Tuning a nanobody against a Pseudomonas response regulator

The target, a Pseudomonas response regulator or possibly one domain of it, has this sequence: MINRHSLDDDELEALRDITPLIARKPVILVVDDDRAALARLRRLVEGAGMRCVTASSASEALRRILRDEAALDLLVSGLGLEPDGPGLAFIRELNRTGTFLPIIVLSAPMPLGESHLEPPLNVLDFLPKPVDPMLFVSALSRSF

The starting binder is a 112-residue nanobody: EVQLVESGGGLVQAGGSLRLSCVASGINISGRFLAWYRQPPGNERDWVATILGDLLKYADSVKGRFTVSRDNAKNTLYLQMNSLEPEDTATYYCWDYDDDIWGQGTLVTVSS

This is the structural model for those sequences.
């Protein structure tokens, strides 16, 4: 009797291979107005095994979000959070849009860390610059 | 001064194997985010593999064929490349996240 009721090792391995191909990689939008920092962050996201879309300004990031938020899984903002800086302006505009996009904020070390917390944005984490790869990869992993 | 030096490239037939080395100086590679990239002729650099502590990540195109590892005693990052294919032809670079430093690259040519 040659009735098979379970998968053999070759079939299990084939299913594992197909499963990663079906599961889509997260798409991370990274914004930073420092081009060298942006390139470095892209390589960090890629090296974590995820897809990266970049924006070199708050305006570009907003356009990408407004155009197709559903194509994005997470926003990483490296824009500076100093008063009247592009990061705070960007956060205010994001809040006005009502986005549900999860956000990780990268900031320079600051004496006061709460000025950039604005409900109802979905901010998952704040990570200091320079970015620690282990903390960053852990934060990305927790988001998915 | 931080420096990365790749070696071990060369000409190999399809289906063959090569092991690349990246020797670091000026830093201790233990625990660092280190990655291999490759630049095919006429193309941009593509991510290949990453090691960060015990975390190992691979591009889909090399998964199952390439293995990244390190030897902390020799301060060296390795890329073992098996079942090589002509599309693996590229200059291979190692990259260190912390100092944003690249090596000079080592050329791998895979003949059919």
């Amino acid at each position: 009797m040659i009735n098979r009721h379970s998968l053999d090792d070759d079939e299990l391995e084939a299913l594992r291979d197909i499963t990663p191909l079906i599961a889509r990689k997260p798409v991370i939008l990274v914004v930073d107005d420092d081009r060298a920092a942006l390139a470095r962050l892209r390589r960090l996201v890629e090296g974590a095994g995820m897809r990266c879309v970049t924006a070199s300004s708050a305006s570009e990031a907003l356009r990408r979000i407004l155009r197709d938020e559903a194509a994005l899984d997470l926003l990483v903002s490296g824009l500076g959070l100093e008063p009247d800086g592009p990061g705070l302006a960007f956060i205010r505009e994001l809040n006005r849009t009502g986005t549900f996009l999860p956000i990780i904020v990268l900031s320079a070390p600051m004496p006061l860390g709460e000025s950039h917390l604005e409900p109802p944005l979905n901010v998952l984490d704040f990570l200091p610059k320079p970015v620690d790869p282990m903390l960053f990869v852990s934060a990305l992993s927790r988001s998915f | 001064e931080v420096q990365l030096v790749e070696s071990g490239g060369g000409l190999v037939q399809a289906g063959g194997s090569l092991r690349l080395s990246c020797v670091a100086s000026g830093i201790n590679i233990s625990g660092r985010f280190l990655a291999w990239y490759r630049q095919p002729p006429g193309n941009e650099r593509d991510w290949v593999a990453t090691i960060l502590g015990d975390l190992l990540k691979y591009a889909d195109s090399v998964k199952g064929r390439f293995t990244v590892s390190r030897d902390n005693a020799k301060n060296t990052l390795y890329l073992q490349m098996n079942s090589l294919e002509p599309e693996d032809t590229a200059t291979y670079y190692c990259w260190d996240y912390d100092d944003d430093i690249w090596g000079q690259g080592t050329l791998v040519t895979v003949s059919s």

Numbering runs sequentially along each chain, not by an antibody scheme. The site on the target is mostly helical, with charged R40, R43 and E46, small G47 and A48, and hydrophobic L44, P133, M134 and V137. Loops contribute K25, G49 and V131. All structures and binding changes here are a model's predictions, and none is measured.

Trial 1 is D98→I in the binder's CDR3, where the aspartate's backbone hydrogen bonds to target R40. The mutation is predicted to diminish binding sharply, and the model cannot place the variant reliably. Isoleucine has the same backbone groups, so its greasy, branched side chain may suit this loop poorly.

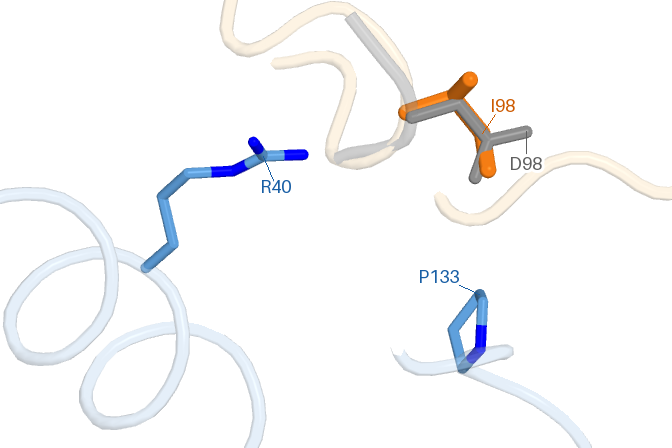
D98→I near target R40 and P133, with the old side chain gray, the new one orange and target residues blue. These views use one predicted model apiece and draw its polar contacts as dashes; some don't hold up in repeat predictions, and the text doesn't count them.

Trial 2 tries R32→S in CDR1, at an arginine with no consistent target contact. Predicted affinity decreases steeply, and no dependable pose emerges. The contacts don't explain this, though the arginine might support the binder's own loops.

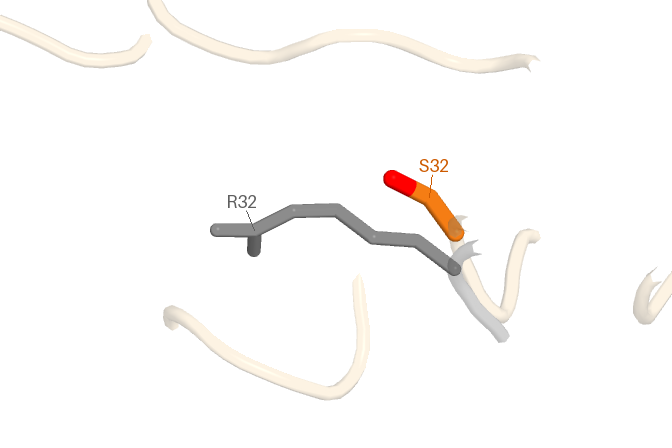
R32→S, with no target residue close enough to draw.

In trial 3, W95→V replaces a CDR3 tryptophan lying against target R40 and R43. The variant is expected to be a much weaker binder, and its placement is uncertain. A broad aromatic face makes a good partner for arginine, and valine probably cannot cover the same ground.

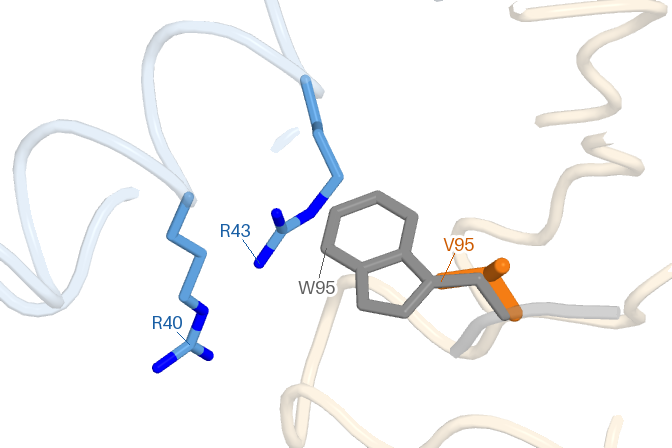
W95→V laid onto the earlier design's pose, with target R40 and R43.

Trial 4, D100→Y, changes a CDR3 aspartate that touches target R40 and forms a salt bridge with R43. This is expected to hurt badly, with no trustworthy pose. The likely cost is trading a compact negative charge for a bulky neutral ring beside these arginines.

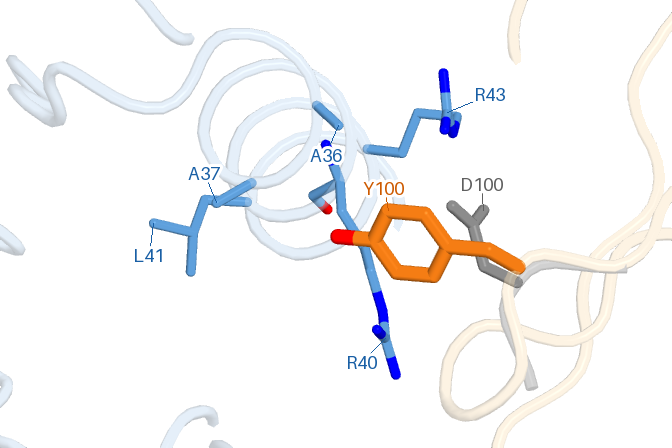
D100→Y laid onto the earlier design's pose, with target A36, A37, R40, L41 and R43.

Trial 5 is F33→H. This CDR1 phenylalanine rests on target L44, G47 and P133. Histidine is far inferior by the score and leaves the docking unsettled. Its smaller, polar ring seems a poor match for this nonpolar surface.

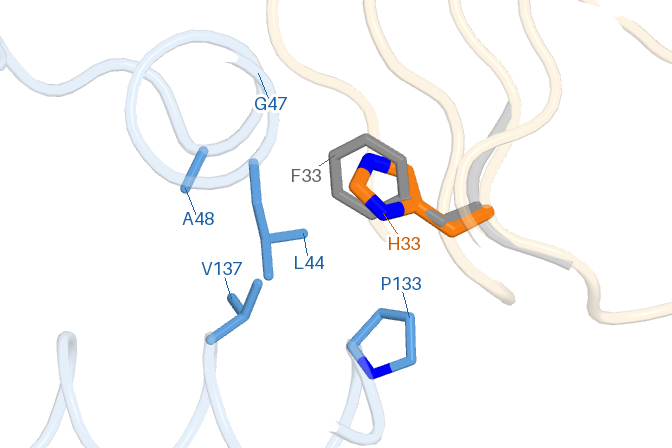
F33→H laid onto the earlier design's pose, with target L44, G47, A48, P133 and V137.

Trial 6 makes Y97→F in CDR3. The tyrosine contacts target R40, L44 and P133, and hydrogen bonds to the backbone of V131 and, through its own backbone, to R40. Predicted affinity decreases, and the pose becomes uncertain. Only the hydroxyl is removed, which suggests that its bond to V131 helps anchor the ring.

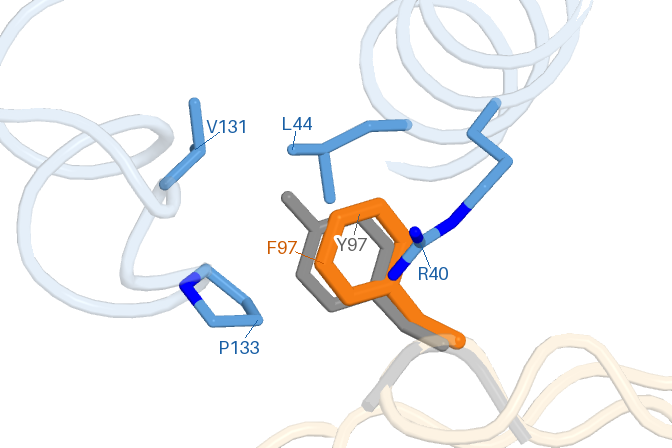
Y97→F with target R40, L44, V131 and P133.

Trial 7, F33→L, returns to the ring over target L44, G47 and P133. It is predicted to diminish binding greatly, without a reliable placement. Leucine is hydrophobic too, so the flat shape of phenylalanine probably matters as well.

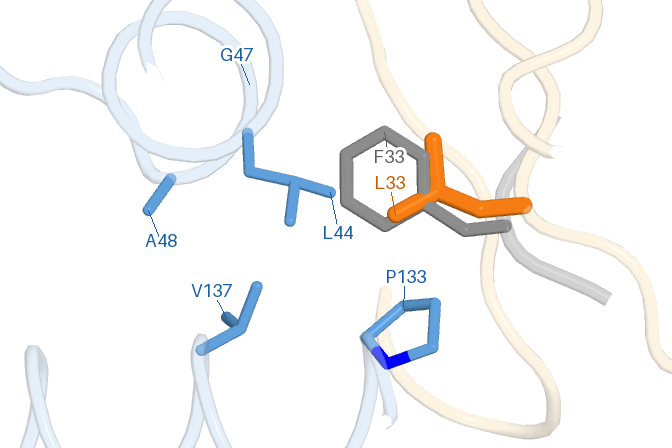
F33→L with target L44, G47, A48, P133 and V137.

Trial 8 puts F33→W over the same target residues. A much weaker binder is expected, and the model settles on no convincing pose. Tryptophan keeps an aromatic face but may be too large for the space.

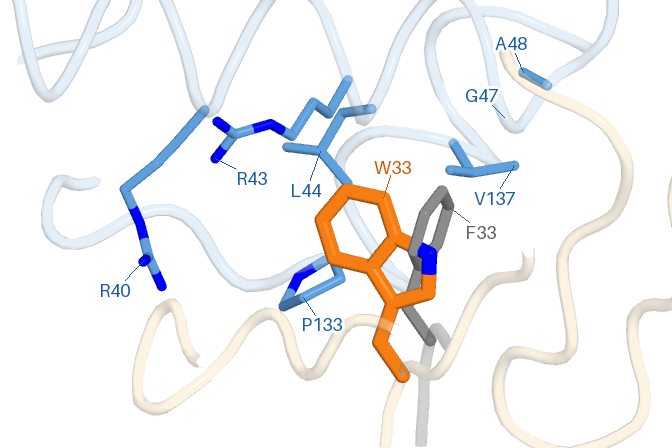
F33→W with target R40, R43, L44, G47, A48, P133 and V137.

Trial 9 is T50→S in CDR2, where threonine touches target G47 and hydrogen bonds to its backbone. The mutation is predicted to boost binding, and this variant replaces the start as the best design so far. Serine keeps both interactions, so the contacts offer no clear explanation. Losing a methyl group may let the hydroxyl sit more comfortably against the helix.

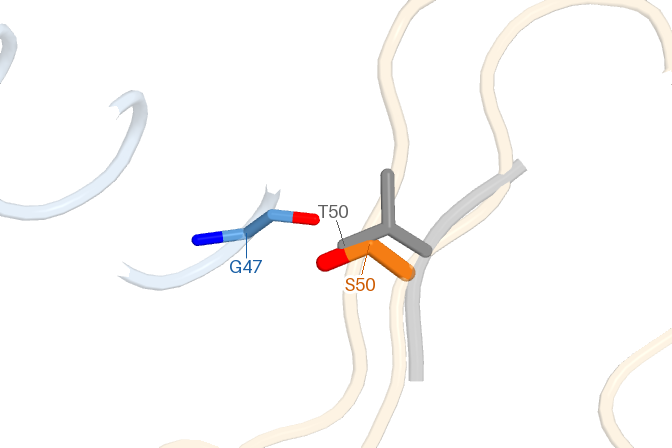
T50→S with target G47.

Trial 10 adds K57→F to the S50 design, at a CDR2 lysine that leans on target A48. The result is superior by the score, and F57 is carried forward. The ring touches both G47 and A48 on the target. These small residues leave the helix surface open, which probably favors a flat nonpolar group over a flexible, charged chain.

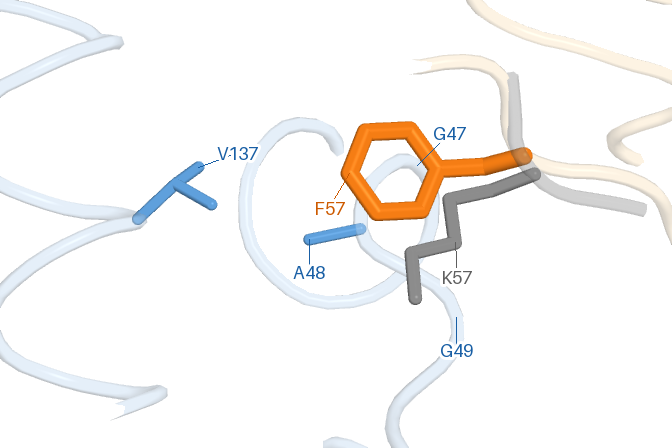
K57→F with target G47, A48, G49 and V137.

Trial 11 adds D98→E, lengthening the residue whose backbone bonds to target R40. Predicted affinity increases, so the best design so far now carries S50, F57 and E98. The glutamate only grazes R40, and the hydrogen bond is gone. The contacts leave the gain unexplained.

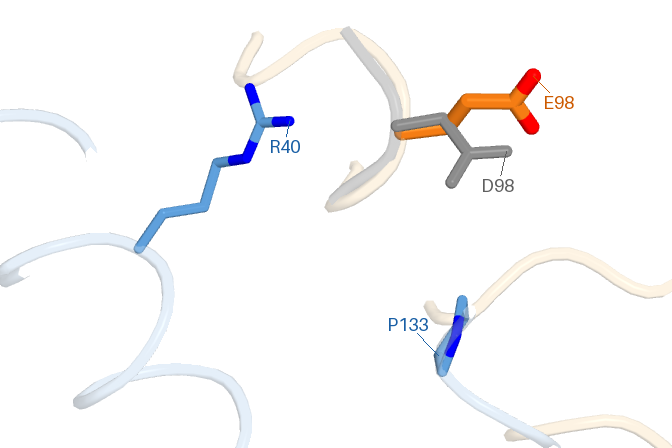
D98→E with target R40 and P133.

Trial 12 tests F33→Y on that design, adding a hydroxyl to the ring on target L44, G47 and P133. It is expected to hurt, and F33 stays. Tyrosine keeps those contacts and even adds hydrogen bonds to the target backbone at L44, G47 and A48. Perhaps they don't repay the cost of burying a polar group in a snug space. Together with histidine, leucine and tryptophan, this points to a spot that is selective for size, shape and polarity.

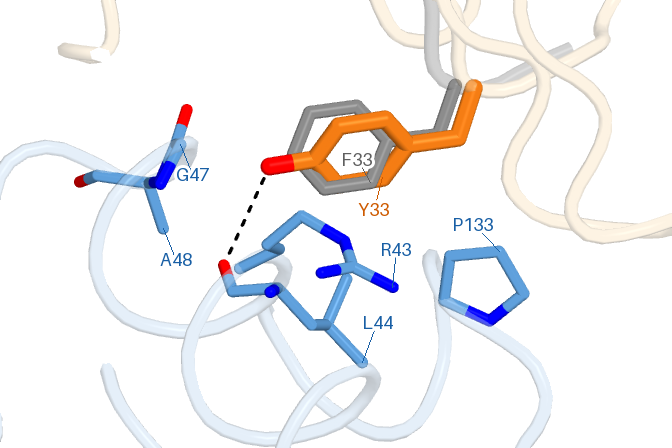
F33→Y with target R43, L44, G47, A48 and P133.

Trial 13, F57→K, restores lysine in place of the ring covering target G47 and A48, while keeping S50 and E98. The variant is far inferior by the score, so F57 is retained. Lysine reaches only A48, and a new hydrogen bond from binder Y37 to target E46 does not compensate. This supports the idea that covering the small helix residues is useful.

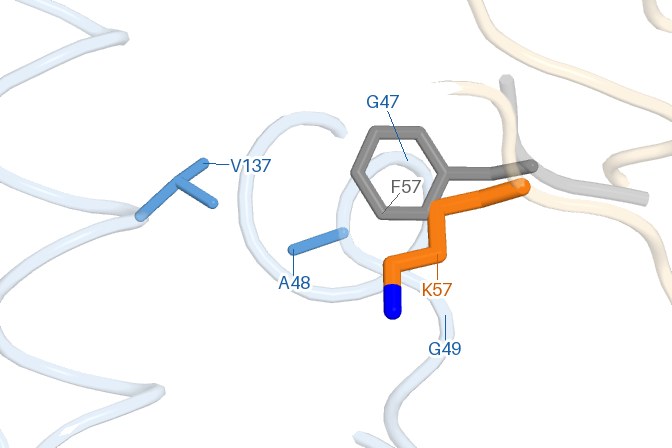
F57→K with target G47, A48, G49 and V137.

Trial 14 is E98→R, reversing the charge of a residue that just brushes target R40. Predicted affinity is essentially unchanged, and E98 stays. Arginine makes similarly marginal contact, so attraction to R40 is unlikely to explain the earlier gain from glutamate. A long, water-friendly side chain may be what suits this position, which would also fit the isoleucine result.

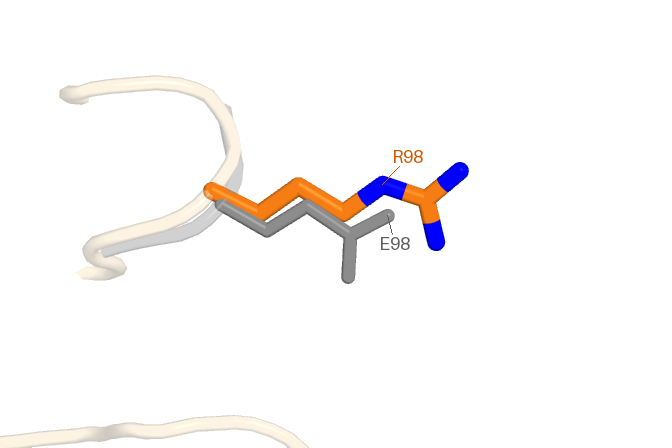
E98→R, with no target residue near enough to draw.

Trial 15 makes L52→F in CDR2, where leucine nestles against target P133, M134 and V137. This is expected to give a much weaker binder and is not kept. Phenylalanine still touches P133 and M134 but loses V137, while binder Y37 gains a hydrogen bond to the backbone of target R43. The rigid ring probably fits this patch less well and may shift the binder a little.

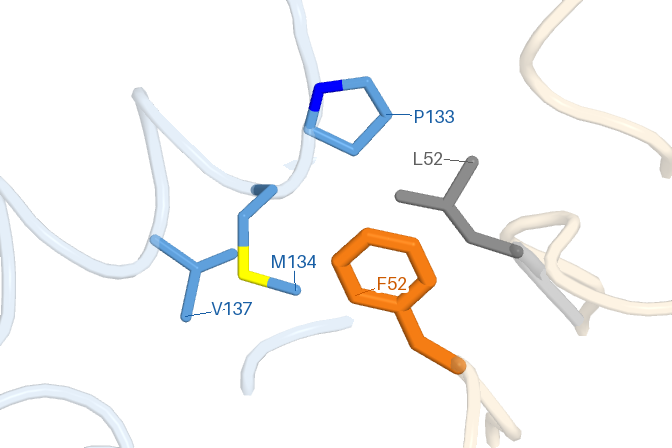
L52→F with target P133, M134 and V137.

The best design overall comes from trial 11 and carries T50→S + K57→F + D98→E. It is expected to be a much stronger binder than the start, and the model is confident in its interface. Its sequence is: EVQLVESGGGLVQAGGSLRLSCVASGINISGRFLAWYRQPPGNERDWVASILGDLLFYADSVKGRFTVSRDNAKNTLYLQMNSLEPEDTATYYCWDYEDDIWGQGTLVTVSS

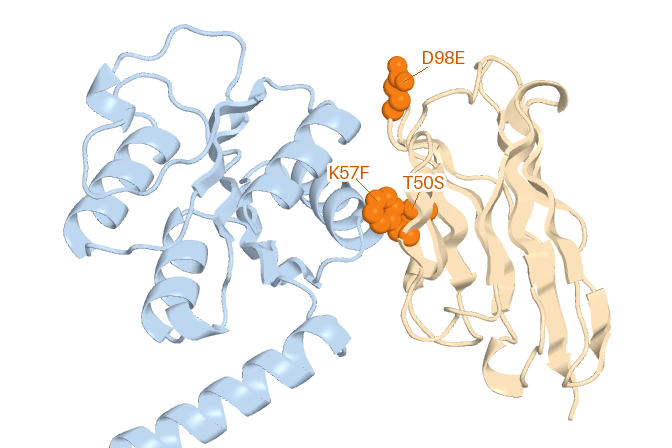
The whole final complex, with the target pale blue, the binder pale orange and the side chains that differ from the start as orange spheres.

For this target, the predictions favor a closely fitted hydrophobic center. That means binder F33 on target L44, G47 and P133, binder L52 on target P133, M134 and V137, and binder Y97 with its hydroxyl available for the target's V131 backbone. Along target G47 and A48, they favor a small hydroxyl side chain at binder position 50 and a flat nonpolar ring at 57. Near target R40 and R43, they favor the large aromatic W95 and the acidic D100. Binder position 98 does best with a long, charged side chain of either sign, and R32 is worth keeping despite its lack of steady contact.

The binder's framework also contributes, with Y37 and W102 on target R43, W47 on target E46, G47 and G49, and D60 paired with target K25, though no trial varies these positions.

The predictions argue against resizing or adding polarity to binder F33, putting phenylalanine at 52 or 97, shrinking W95, returning to lysine at 57, or placing isoleucine at 98 or tyrosine at 100. They also caution against judging a mutation by new hydrogen bonds alone, since here those can accompany weaker predicted binding.